The target is gluconokinase from Petrosaviidae.

Target sequence: MASNPKDRGLAIVIMGVSGSGKSTVAQMLAKSLGCMFVEADDFHSRKNKEKMRNGVPLSDTDRFPWLEALRDAIRKNINDCEMVTLTCSALQKKYRDILRTADQDYKPGNYTNCRVKFVCLEAPVEVIADRMKRRSEEGMHFMPLSLLQSQLDLLQIDEAEGIAKADATMSLEAIVDRVLVLLRTA

Starting minibinder: QLTVEELFERFAKFSEKNPEEAKKISKAALEGDENFDASYFDGLGLSEEEKEELKKNFIKLANEAQQ

All structures and outcomes here are computed, so experiments might tell a different story.

What happens with p.Glu31Lys + p.Ala65Thr? Binder Glu31 grazes target Leu154, while binder Ala65 rests on target Gln151 and hydrogen-bonds through its backbone to Ser89. The design ranks far lower than the start. Thr65 adds target Ser18 and Met143, but binder Gln66 loses target Leu91, so the branched side chain may crowd this end of the helix.

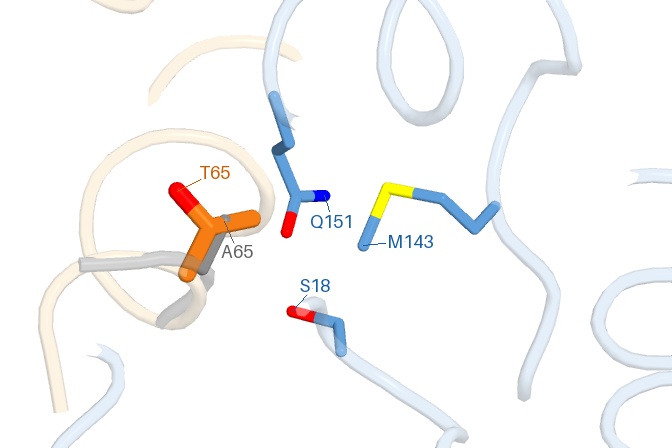
The change p.Ala65Thr near target Ser18, Met143 and Gln151, with the old side chain gray, the new one orange and target residues blue. Each close-up shows one of several predicted models, with close polar atoms joined by dashes; the discussion ignores those that don't recur across predictions.

How does p.Asp33Trp + p.Phe58His + p.Ala62Pro + p.Ala65Val fare? Binder Asp33 has no lasting contact, while Phe58 lies on target Pro144 and Leu147, Ala62 on Leu147 and Ala65 on Gln151. It ranks far lower, with no reliable placement on the target. Proline may disrupt the fourth helix, though any of the changes could contribute.

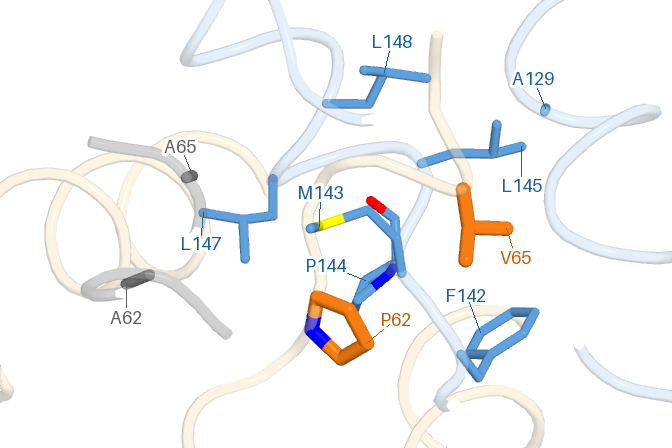
The changes p.Ala65Val + p.Ala62Pro, overlaid on the earlier design's pose, near target Met143, Pro144 and Leu147.

And p.Phe8Glu + p.Phe11Gln + p.Phe58Leu + p.Gln67Leu? The binder's phenylalanines surround target Phe142, Pro144 and Leu147, and its Gln67 meets target Asp41 and Ser89. Predicted affinity falls sharply. Glu8 loses Pro144, Leu58 only brushes the patch, and Leu67 trades Asp41 for target Arg63 and Trp66. This greasy surface probably prefers broad aromatic rings.

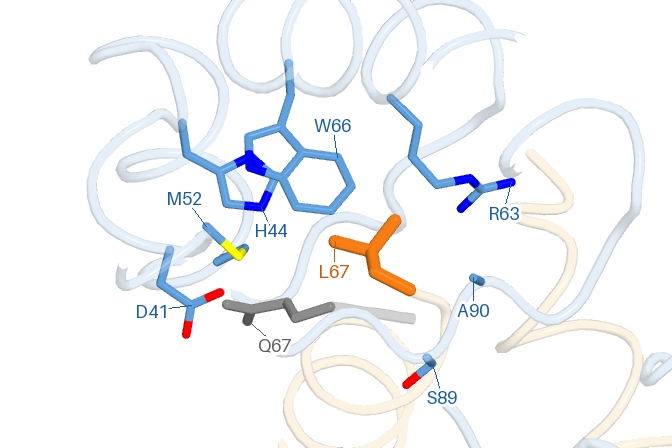
The change p.Gln67Leu near target Asp41, Arg63, Trp66 and Ser89.

What about p.Gln66Met + p.Gln67Ser? Binder Gln66 touches target Arg63 and Leu91, and the terminal Gln67 lies against Asp41. The modelled interface improves, and this design becomes the baseline. Met66 lies along target Arg63, Tyr95 and Leu154, while Ser67 hydrogen-bonds to Asp41, His44 and Ser89. A flexible hydrophobic chain followed by a small hydroxyl seems to suit this mixed site.

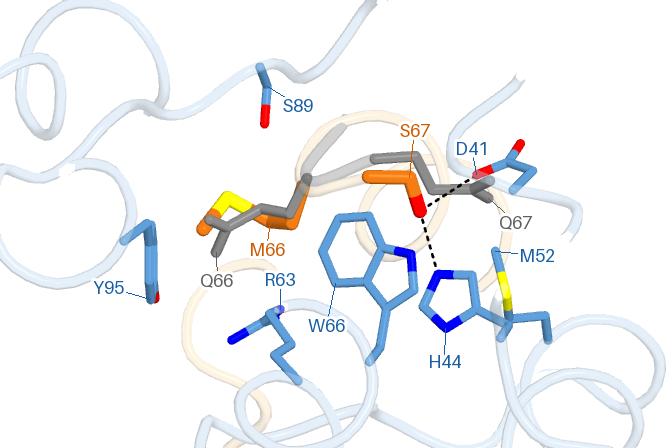
The changes p.Gln67Ser + p.Gln66Met near target Asp41, His44, Arg63, Ser89 and Tyr95.

Where does p.Ala62Ile + p.Ala65Asn lead? These binder alanines sit lightly by target Leu147 and against Gln151, respectively. The design ranks far below the baseline. Ile62 presses on Leu147 and Asn65 reaches target Ser18 and Met143, but binder Met66 leaves target Arg63 and Tyr95. Extra bulk may displace the helix tip.

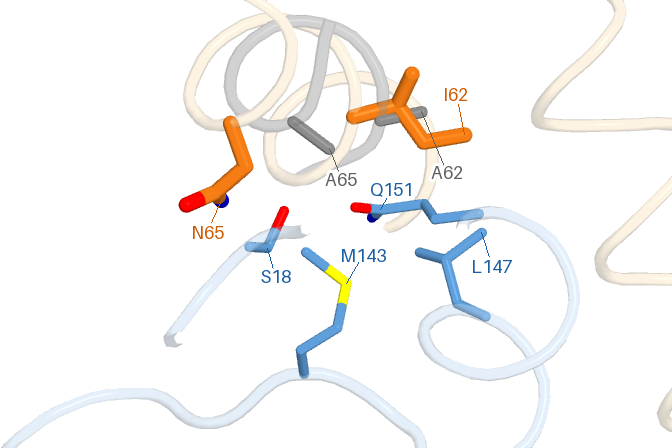
The changes p.Ala65Asn + p.Ala62Ile near target Ser18, Met143, Leu147 and Gln151.

What follows from p.Phe8Pro + p.Ser26Gln + p.Leu30His + p.Ile59Leu? Binder Phe8 covers target Phe142, Ser26 bonds to Ser146 and Leu147, Leu30 nestles among Leu147, Ser150, Gln151 and Leu154, and Ile59 lies over Gly55 to Pro57. The result is far inferior by the score, and no dependable pose emerges. Disturbing several anchors together is a plausible cause.

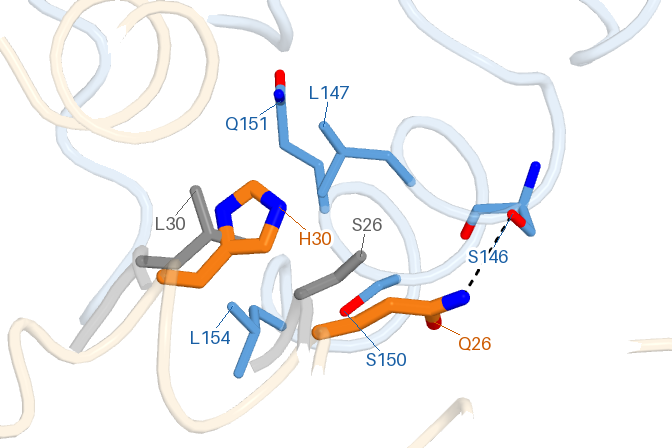
The changes p.Leu30His + p.Ser26Gln near target Ser146, Leu147, Ser150 and Leu154.

How about p.Lys23Asn + p.Lys56Leu + p.Leu61Met + p.Asn63Trp? The binder's lysines skim the target near Asp153 and Asn54, Leu61 touches Met143, and Asn63 hydrogen-bonds to the backbone of Val56 and Leu58. Predicted affinity falls. Met61 adds target Phe142 and Trp63 adds His44, but those backbone bonds vanish, and packing probably cannot replace them.

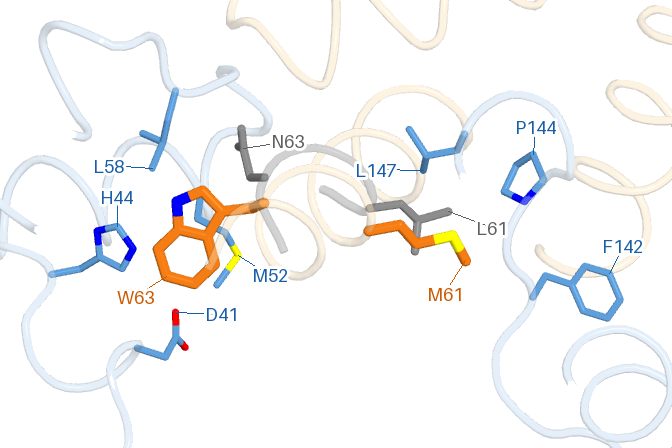
The changes p.Asn63Trp + p.Leu61Met near target His44, Met52, Leu58 and Phe142.

What does p.Glu31Leu + p.Ala65Gln do? Binder Glu31 hovers near target Arg63 and Leu154, and Ala65 abuts Gln151. The design ranks lower. Leu31 settles on Leu154, while Gln65 bonds to Gln151 and reaches target Met143. These added contacts do not explain the decline.

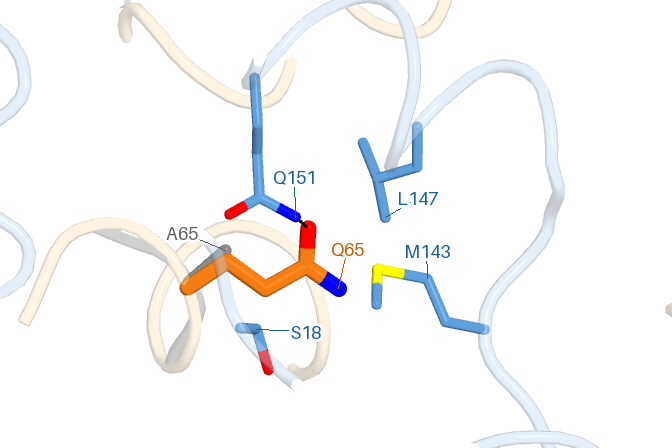
The change p.Ala65Gln near target Ser18, Met143 and Gln151.

And p.Leu30Ala + p.Gly32Val + p.Asn63Arg + p.Ser67Gln? Binder Leu30 fills the space by target Leu147 and Leu154, Gly32 skirts Pro57, Asn63 holds the Val56 and Leu58 backbone, and Ser67 bonds to Asp41 and Ser89. The modelled interface deteriorates severely, and the binder shifts. Ala30 loses both leucines, the binder's new Arg63 bonds to target Met52 instead, and Gln67 moves to target Lys22. Side-chain length likely matters at these anchors.

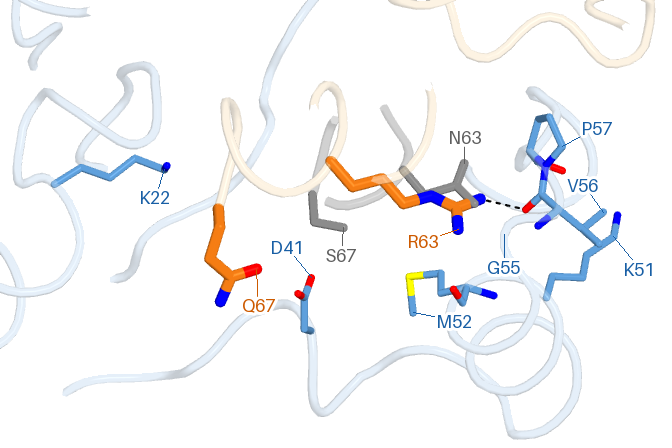
The changes p.Asn63Arg + p.Ser67Gln near target Lys22, Asp41, Met52 and Val56.

How does p.Glu31Lys + p.Lys60Arg + p.Leu61Met + p.Ala65Ile compare? Binder Glu31 is peripheral, Lys60 bonds to the backbone of target Arg53, Leu61 meets Met143 and Ala65 meets Gln151. It is predicted to bind more weakly. Met61 and Ile65 both reach target Leu147, but binder Phe58 loses it, and Arg60 drops the Arg53 bond. The newcomers may compete for occupied space.

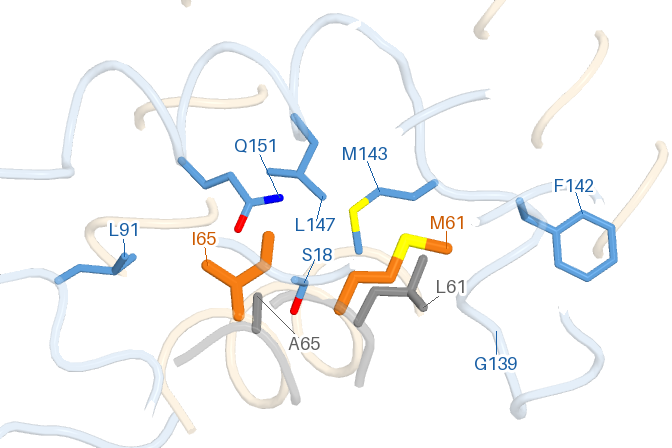
The changes p.Ala65Ile + p.Leu61Met near target Met143, Leu147 and Gln151.

What comes of p.Lys23Tyr + p.Leu30Glu + p.Glu31Lys + p.Asn63Asp? Binder Lys23 and Glu31 make glancing contacts, Leu30 sits between target Leu147 and Leu154, and Asn63 bonds to Val56 and Leu58. Predicted affinity falls steeply. Tyr23 bonds to target Asp153, but Glu30 abandons the leucines and Asp63 loses the Val56 bond. A carboxylate is likely a poor substitute for either a greasy side chain or an amide that can donate hydrogen bonds.

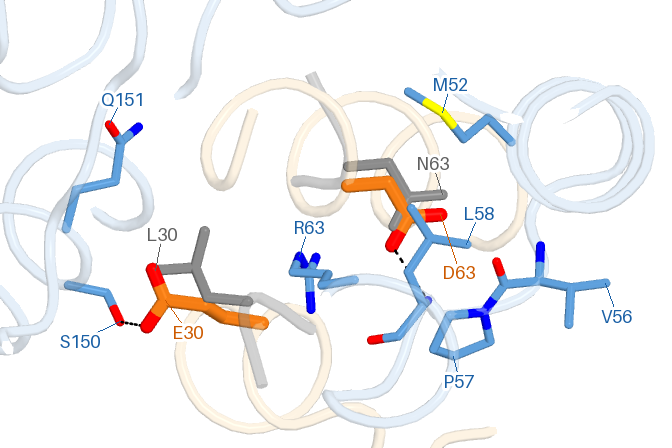
The changes p.Leu30Glu + p.Asn63Asp near target Val56, Leu58, Ser150 and Gln151.

What about p.Lys23Tyr + p.Leu61Trp? Binder Lys23 brushes target Ser150 and Asp153, and Leu61 lies on Met143. The design ranks much lower. Tyr23 leans on Ser150 and Asp153 and Trp61 spreads to target Leu147 and Gln151, but binder Ser26 loses its bonds to Ser146 and Leu147. The large rings may prop the surfaces apart.

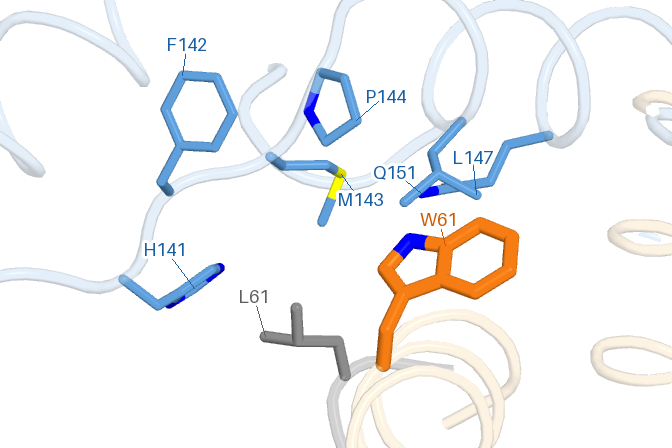
The change p.Leu61Trp near target Met143, Leu147 and Gln151.

How does p.Ser15Tyr + p.Lys56Trp + p.Asn63Tyr + p.Met66Val turn out? Binder Ser15 and Lys56 graze target Ser146 and Asn54, Asn63 grips the Val56 and Leu58 backbone, and Met66 reaches Arg63, Tyr95 and Leu154. The modelled interface deteriorates greatly. The new rings all find contacts, yet Tyr63 forfeits the backbone bonds and Val66 keeps only its bond to target Ser89, probably being too short to reach further.

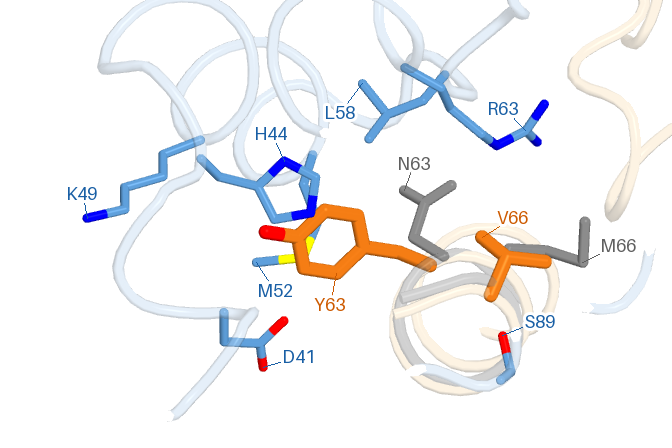
The changes p.Asn63Tyr + p.Met66Val near target His44, Met52, Leu58, Arg63 and Ser89.

And p.Lys27Met + p.Asn57Glu + p.Ile59Gly + p.Glu64Lys? Binder Lys27 brushes target Ser150, Ile59 covers Gly55 to Pro57, and Asn57 and Glu64 have no lasting partners. Predicted affinity rises, making this the new baseline. Met27 rests on target Ser150 and Leu154, and Lys64 forms a salt bridge with Glu138. Gly59 gives up most packing, although binder Phe36 and Asn63 now meet target Pro57, and Glu57 stays free. The hydrophobic contact and charge pairing may both help, but neither is tested alone.

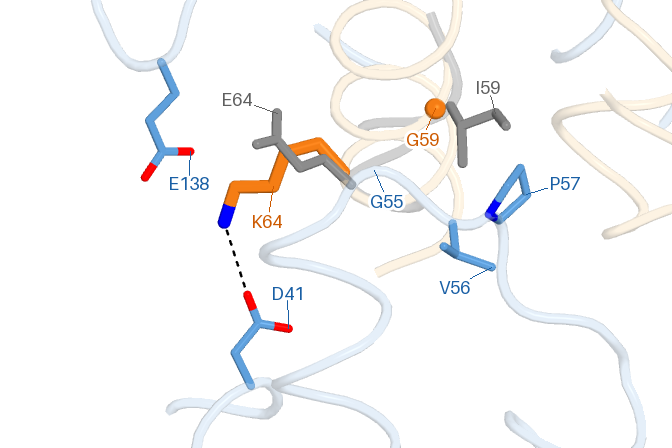
The changes p.Ile59Gly + p.Glu64Lys near target Gly55, Val56, Pro57 and Glu138.

What does p.Lys55Pro + p.Phe58Tyr bring? Binder Lys55 skims target Gly55, and Phe58 covers Pro144 and Leu147. The design ranks about level, so the baseline stays. Tyr58 keeps both contacts, suggesting that either ring serves. Binder Ser26 switches from target Ser146 to Ser150, and binder Lys23 loses a salt bridge that the baseline makes with target Asp153.

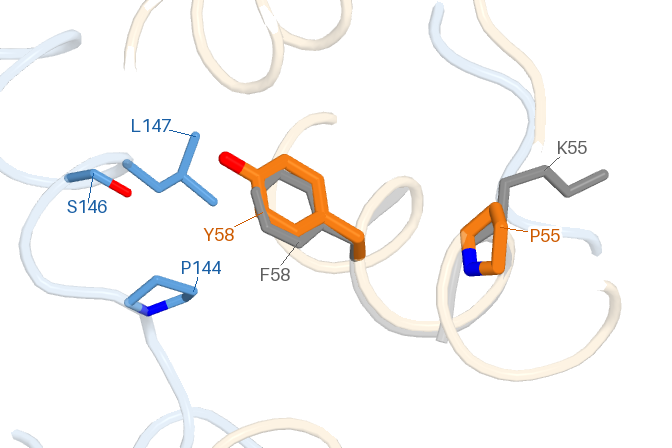
The changes p.Phe58Tyr + p.Lys55Pro, with target Pro144, Ser146 and Leu147.

How about p.Ser15Gly + p.Lys23Asn + p.Glu31Asp + p.Phe58Lys? Binder Ser15 and Glu31 touch only lightly, Lys23 pairs with target Asp153, and Phe58 covers Pro144 and Leu147. It is far inferior by the score. Asn23 exchanges the salt bridge for a bond to target Ser150, and both Lys58 and binder Phe11 lose Pro144. A charge probably unsettles the aromatic cluster.

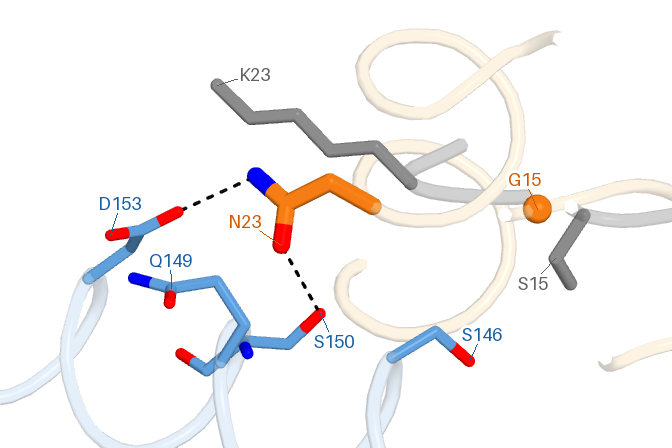
The changes p.Lys23Asn + p.Ser15Gly near target Ser146, Ser150 and Asp153.

Where does p.Ala29Glu + p.Lys55Arg land? Binder Ala29 and Lys55 just reach target Pro57 and Gly55, respectively. It ranks lower. Arg55 bonds to the backbone of target Asn54 and Gly55, but binder Phe36 loses Pro57. Glu29 may disturb that nonpolar contact.

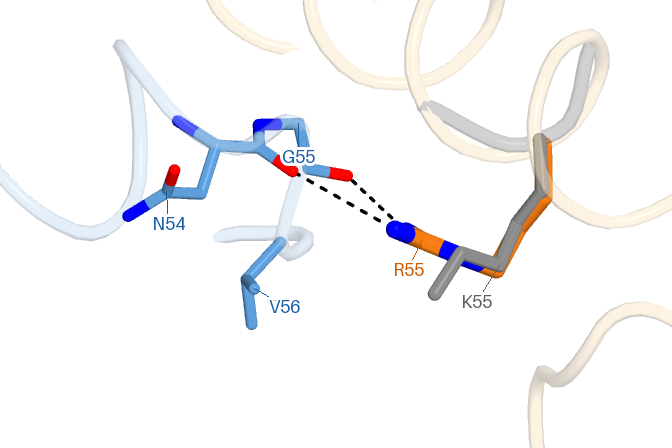
The change p.Lys55Arg near target Asn54, Gly55 and Val56.

What happens with p.Ser26Pro + p.Phe36Lys? Binder Ser26 hydrogen-bonds to target Ser146 and Leu147, and Phe36 rests on Pro57. The design is predicted to bind much more weakly. Pro26 stays in contact but makes neither bond, and Lys36 has no stable partner. Losing the hydroxyl and the ring, and perhaps bending the second helix, could account for this.

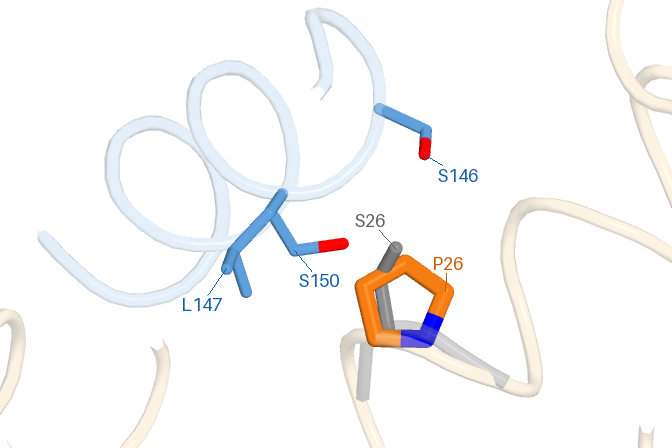
The change p.Ser26Pro near target Ser146, Leu147 and Ser150.

The best design carries p.Lys27Met + p.Asn57Glu + p.Ile59Gly + p.Glu64Lys + p.Gln66Met + p.Gln67Ser. It ranks higher than the start, with a confidently predicted interface.

Final sequence: QLTVEELFERFAKFSEKNPEEAKKISMAALEGDENFDASYFDGLGLSEEEKEELKKEFGKLANKAMS

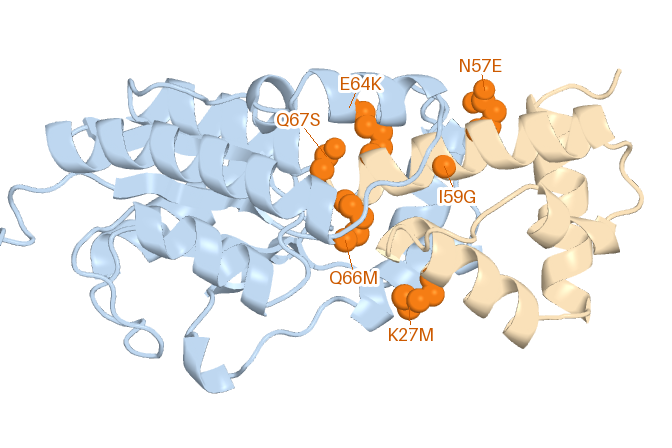
The whole final complex, with the target pale blue, the binder pale orange and side chains that differ from the start as orange spheres.

The predictions favor aromatic rings at binder positions 8, 11 and 58 over the target's Phe142, Pro144 and Leu147 patch, with Leu61 on target Met143 and Phe36 on target Pro57. Binder Leu30, Met27 and Met66 supply hydrophobic contact around target Leu154. Compact polar side chains suit the hydrogen-bonding sites: binder Ser26 at target Ser146 and Leu147, Asn63 at the Val56 and Leu58 backbone, and Ser67 at Asp41 and Ser89. Lysines at binder positions 23 and 64 complement target Asp153 and Glu138.

Because changes always come in groups, these preferences are inferences. The predictions argue against enlarging binder Ala62, Ala65 or Leu61, putting charges on the hydrophobic anchors, placing proline at 8, 26 or 62, and trading the hydrogen bonds of Ser26 or Asn63 for more packing.